Scientist: The target is an FeS cluster biogenesis domain-containing protein from Enterococcus: MKIILDERVTDWLQGKLQPQDRLYLDFEDGIGPFANTEISCRLDLSFRLIITGKNYPEKGLEVYNIPVETSVGVFHIKESSLPYFEEENFLTFSPQMALRLKGASGILADNIPLLRMSQEQAGVKE

The starting minibinder is: SLLYKIKRRIINKIERIFLLILHKVIRKFGPNSKLANKLIEFAQKEPEFDPEFIKRVFLLKEIYERREKENQ

Backbone model:
């Protein structure tokens, strides 16, 4: 499985990253430490691009056990999200300048937000 | 050829919607629930679904079966 960033996304994302940042292409399935702690049961499932800094707690992040090399570094992927990827996945900008994930079959996800998670947002995850 | 491309795009969209529905069913009722198994059986019998898509359907089931086992 490959994640391929186009040149515009590569340049843009490189401008957002700091040397010890980690990247997660997160599927909102309720698994892992980034899950919304409100128990309201999310009925919609979507992707988020998440950045954590050097001091972000590692507890719970072991579920992101699939590293994928890209032009900006390693994207960390949850195994539970693999069914939503294709063999080659392209991260591009939409005409509205939002992040979009595409595969051979078409648009896999649209309007993917970029989020930087702070230690305060980490919460306690066992 | 244009009609084939349009048909493939429609079927791919249906496949993605089906996978999201199956995912919600598996989360709510479990990967071995009656409803989840019926949806998977339907997918297996649908001749328009890509065999690679069927592999992803089973992967989803297997992931949640493993997760249940680990959370015992």
């Amino acid at each position: 499985m490959k994640i391929i960033l186009d040149e515009r996304v590569t340049d843009w994302l490189q401008g957002k990253l700091q040397p010890q940042d980690r990247l997660y292409l997160d599927f909102e399935d309720g698994i892992g430490p980034f899950a919304n702690t409100e128990i309201s049961c999310r009925l919609d499932l979507s992707f988020r691009l998440i950045i954590t800094g050097k001091n972000y707690p590692e507890k719970g992040l072991e579920v992101y056990n699939i590293p994928v090399e890209t032009s900006v570094g390693v994207f960390h992927i949850k195994e539970s999200s693999l069914p939503y990827f294709e063999e080659e996945n392209f991260l591009t900008f939409s005409p509205q300048m939002a992040l979009r994930l595409k595969g051979a079959s078409g648009i896999l996800a649209d309007n993917i937000p970029l989020l930087r998670m702070s230690q305060e947002q980490a919460g306690v995850k066992e | 050829s244009l009609l084939y491309k349009i048909k493939r795009r429609i079927i791919n969209k249906i496949e993605r919607i089906f996978l999201l529905i199956l995912h919600k069913v598996i989360r709510k009722f479990g990967p071995n629930s009656k409803l989840a198994n019926k949806l998977i059986e339907f997918a297996q019998k649908e001749p328009e679904f890509d065999p690679e898509f069927i592999k992803r359907v089973f992967l989803l089931k297997e992931i949640y079966e493993r997760r249940e086992k680990e959370n015992q």

Colleague: All structures and outcomes here are computed predictions, untested by experiment.

Scientist: The first step is L19V in the binder. Is it predicted to improve on the starting design?

Colleague: No, it is a predicted setback. L19, on the binder's first helix, rests against the target's P83 and Y84. With valine, no reliable bound arrangement emerges. Its shorter, branched side chain probably cannot reach those rings as leucine does.

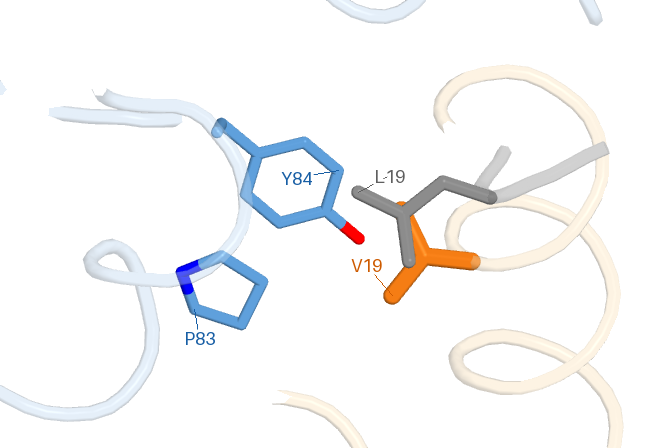
L19V beside target P83 and Y84, with the old side chain gray, the new one orange and target residues blue. Throughout, dashed lines are the polar contacts of just the one model drawn; some don't hold up in repeat predictions, and the text doesn't count them.

Scientist: I'm tempted to drop R56E. Would I miss a better predicted binder?

Colleague: No, drop it; predicted binding declines sharply. R56, on the binder's third helix, lies against target P83, and the glutamate variant cannot be placed with confidence. The mutation shortens the side chain and reverses its charge, which may suit this site poorly given the target's acidic E79 and E86.

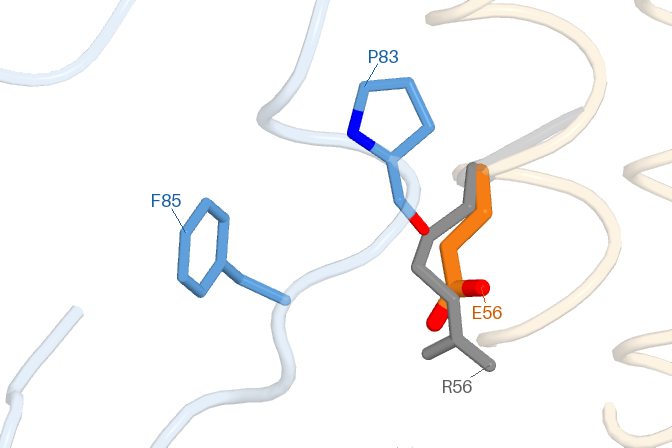
R56E laid onto the earlier design's pose, with target P83 and F85.

Scientist: I'm curious whether L19H is expected to hold the target more firmly than the parent, our best design so far.

Colleague: No, far less firmly in the prediction. Leucine's fit against target P83 and Y84 gives way to an uncertain placement of the binder. A polar, rigid ring seems a poor substitute on that nonpolar patch.

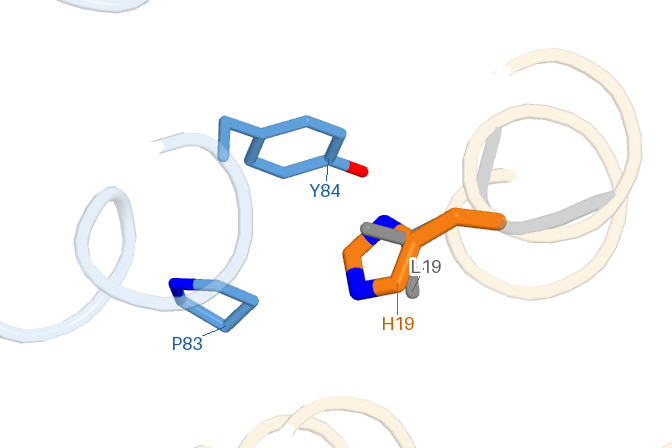
L19H superimposed on the earlier design's pose, with target P83 and Y84.

Scientist: Is L20F a predicted gain-of-affinity mutation?

Colleague: Yes, computed affinity improves. The leucine on the first helix touches target Y84, while phenylalanine keeps that contact and also reaches target F27 and L43. The larger aromatic side chain plausibly fills this hydrophobic patch more completely, shielding more of it from water. L20F is carried forward.

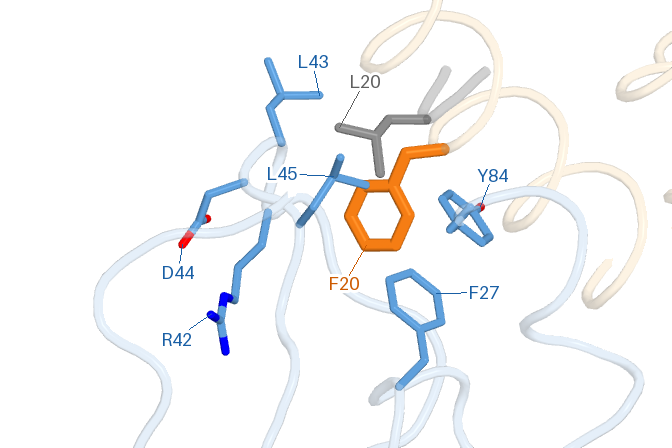
L20F among target F27, R42, L43, D44, L45 and Y84.

Scientist: Would adding R67Q be a predicted improvement on that new parent?

Colleague: Yes, a predicted improvement, and it is kept too. On the third helix, arginine leans on target I31, whereas glutamine only grazes target E79. Elsewhere, binder H23 gains contact with target S80, and binder R27 with target I31. Binder N12 loses its packing against target S105, as does binder Y64 against target I31. The benefit may come from this rearrangement, since glutamine's own contact hardly explains it.

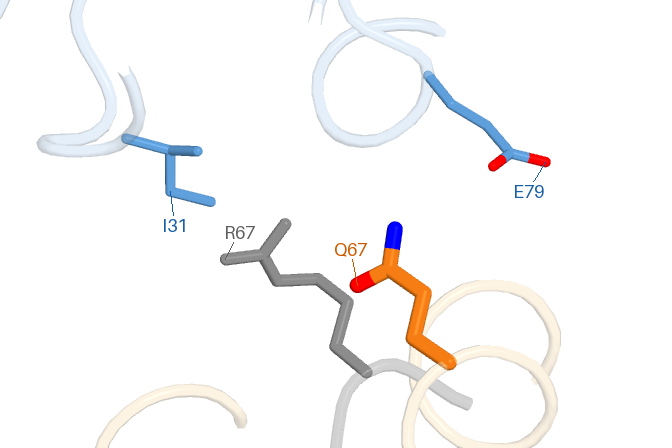
R67Q with target I31 and E79.

Scientist: If I leave I63N off the panel, do I lose a better predicted binder?

Colleague: No, modelled binding falls steeply. I63, on the third helix, sits against target E79 and P83, and asparagine leaves no dependable picture of the complex. A small polar amide probably cannot replace isoleucine's hydrocarbon surface against the proline ring.

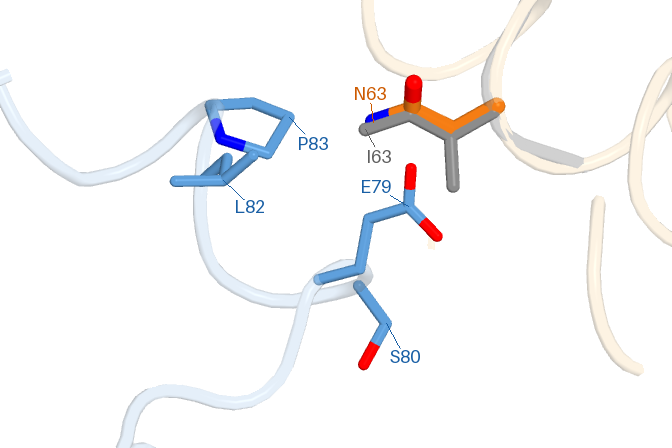
I63N laid onto the earlier design's pose, with target E79, S80, L82 and P83.

Scientist: Does L60S give a firmer predicted grip than the parent?

Colleague: No, the predicted grip is weaker. This third-helix leucine presses against target P83, which serine only brushes. Binder I17 picks up target L45, and binder H23 trades target S80 for P83. Meanwhile, target Y84 loses both its packing with binder F20 and a backbone hydrogen bond from binder R16. Shrinking the side chain seems to shift the interface well beyond the mutation.

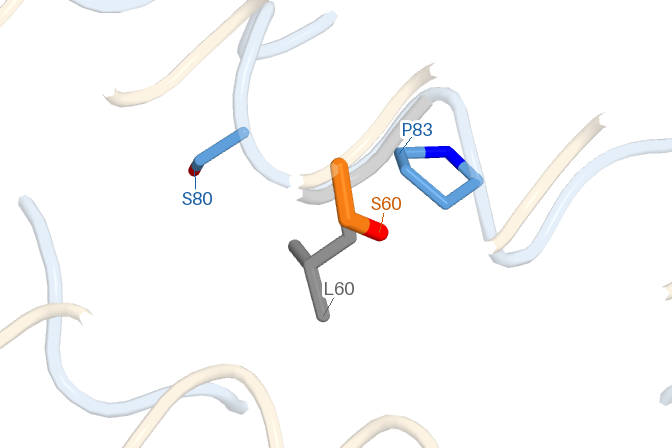
L60S with target S80 and P83.

Scientist: Does H23Y raise the computed affinity?

Colleague: No, it greatly reduces computed affinity. H23, on the first helix, nestles among target D29, S80 and Y84 and hydrogen-bonds to Y84. With tyrosine, the binder has no convincing placement. The longer ring may be too bulky for this polar niche.

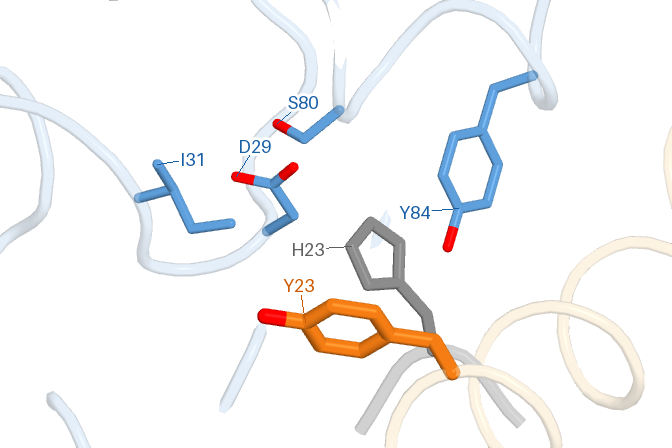
H23Y with target D29, I31, S80 and Y84.

Scientist: Is L19W predicted to be an advance on the parent?

Colleague: No, it is predicted to be much worse. Where leucine meets target P83 and Y84, tryptophan yields no trustworthy arrangement. Since the smaller valine also loses ground, hydrophobic character alone appears insufficient here; size and shape probably matter too.

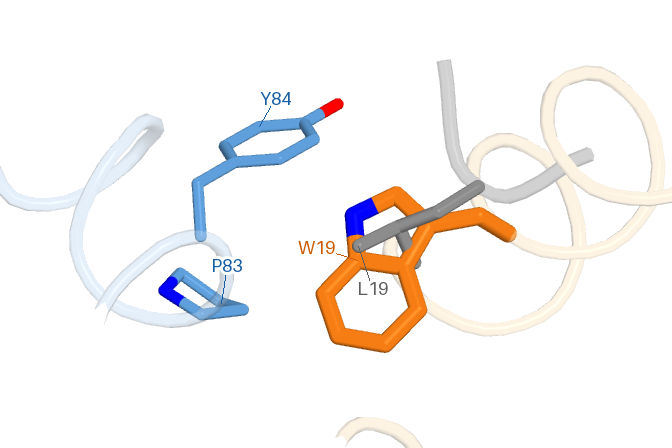
L19W with target P83 and Y84.

Scientist: Would discarding R27H mean overlooking a better predicted binder?

Colleague: No, expected binding drops substantially. Binder R27, on the first helix, hydrogen-bonds to the backbone of target D29 and lies against target I31. Histidine touches target I39 instead, while binder H23 gains contact with target F27. Those additions apparently cannot replace arginine's long reach to the backbone.

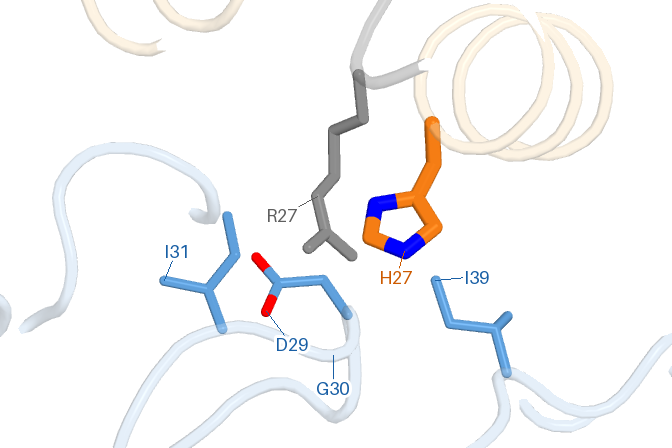
R27H with target D29, G30, I31 and I39.

Scientist: I wonder whether L60I leaves the target more tightly bound in the prediction.

Colleague: No, the modelled hold is much looser. Leucine contacts target P83, but the isoleucine variant has no well-defined bound position. Isoleucine is the same size and branches closer to the backbone, which might crowd the contact or strain the helix. The contacts don't establish why it fares worse than serine.

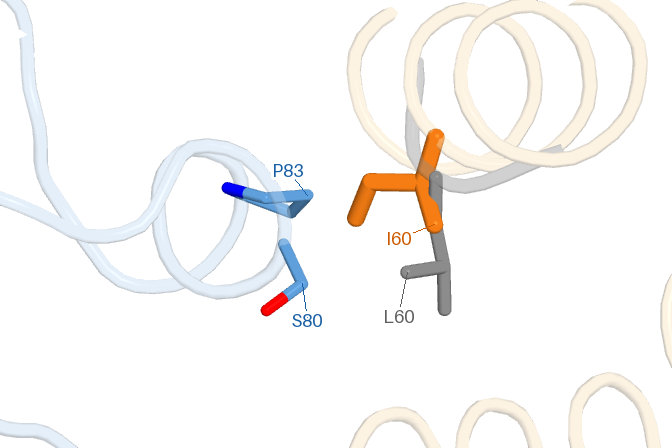
L60I superimposed on the earlier design's pose, with target S80 and P83.

Scientist: Is R66Y expected to increase affinity?

Colleague: No, it lowers predicted affinity. R66, on the third helix, forms a salt bridge with target E79, while tyrosine makes no lasting contact with the target. Losing the positive partner for that carboxylate is the likely cost.

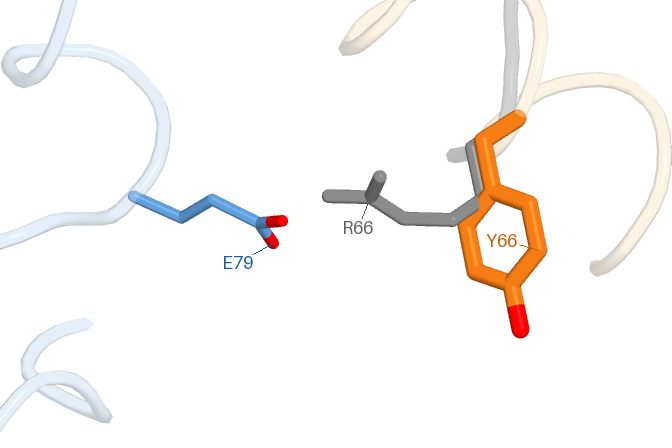
R66Y with target E79.

Scientist: Does L19E come out ahead of the parent in the prediction?

Colleague: No, it is predicted to fall far behind. Leucine's packing against target P83 and Y84 is replaced by an unresolved binding arrangement. Burying a carboxylate against those rings would probably strip away its water without supplying an opposite charge.

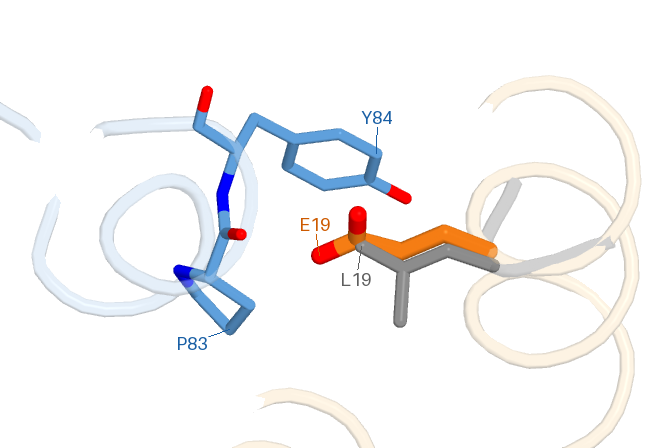
L19E laid onto the earlier design's pose, with target P83 and Y84.

Scientist: Suppose I set R27S aside. Am I passing up a better predicted binder?

Colleague: No, computed binding is far weaker. Arginine's hydrogen bond to the target's D29 backbone and its contact with target I31 both disappear, and serine finds no stable partner on the target. Serine and histidine can each form hydrogen bonds, so their results suggest that arginine's length, and perhaps its charge, is what counts.

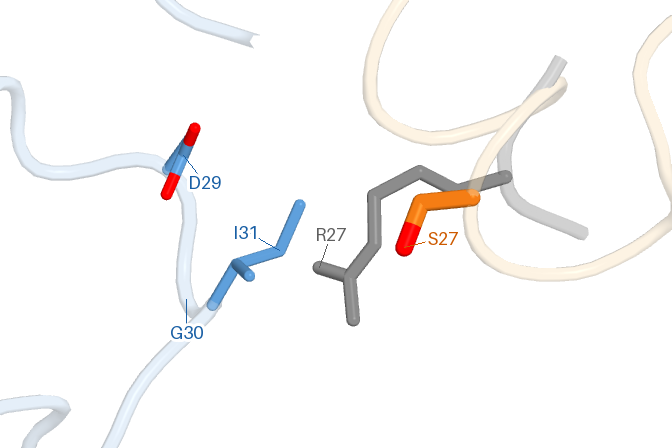
R27S with target D29, G30 and I31.

Scientist: Is the target expected to be held more firmly with H23Q?

Colleague: Yes, more firmly in the prediction, so this step gives a new parent. Glutamine preserves histidine's hydrogen bond to target Y84 and its packing against target D29 and Y84, and adds a hydrogen bond to D29. Both this position and binder Y64 lose contact with target S80. A slender, flexible amide may reach the polar partners more readily than the rings of histidine or tyrosine.

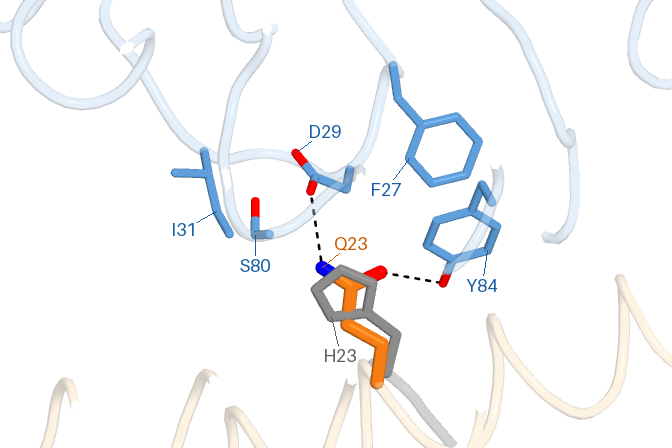
H23Q with target F27, D29, I31, S80 and Y84.

Scientist: Does N12L bring a gain in modelled affinity?

Colleague: No, modelled affinity suffers a large loss. N12, on the first helix, touches target S105 and hydrogen-bonds to its backbone. Leucine keeps the contact but cannot make that bond. Binder Q23 also loses its hydrogen bonds to target D29 and Y84, and binder F20 its contact with D29. New packing, of binder R27 against target D29 and I39 and of binder I63 against target S80, does not compensate. The asparagine may help keep the whole helix aligned.

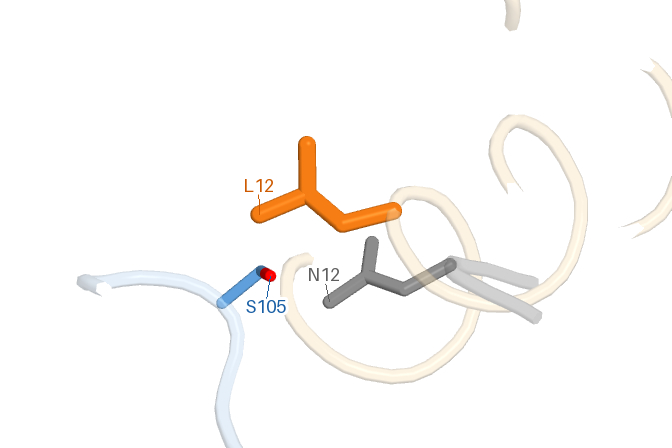
N12L with target S105.

Scientist: Which design is best overall?

Colleague: The one carrying L20F, H23Q and R67Q. It is predicted to be far better than the start, and its interface is modelled with confidence.

Its sequence is: SLLYKIKRRIINKIERIFLFILQKVIRKFGPNSKLANKLIEFAQKEPEFDPEFIKRVFLLKEIYERQEKENQ

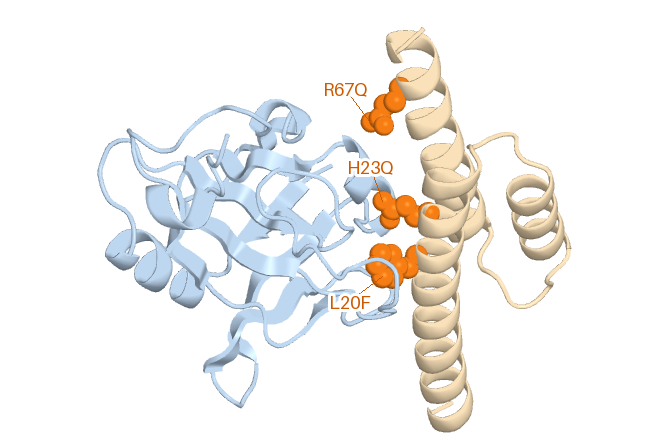
The final complex, with the target pale blue, the binder pale orange and side chains that differ from the start as orange spheres.

Scientist: What does this target want from a binder?

Colleague: The predictions favor closely fitted nonpolar side chains around the target's P83 and Y84. On the binder, that means leucine at 19 and 60 and isoleucine at 63, with phenylalanine at 20 extending across target F27, L43 and L45.

They also favor polar side chains with the reach to meet particular partners: binder N12 for the target's S105 backbone, Q23 for target D29 and Y84, and R27 for the D29 backbone. Binder R56 lies against target P83 and, in the final design, hydrogen-bonds to the target's F85 backbone, while binder R66 pairs with target E79. Glutamine is preferred to arginine at binder position 67, perhaps indirectly. Binder R16, I21, K24 and L59 also touch the target, though no step tests them.

The predictions argue against making binder position 19 smaller, bulkier or polar, putting serine or isoleucine at 60, asparagine at 63, tyrosine at 23 or leucine at 12, and giving up the arginines at 27, 56 and 66.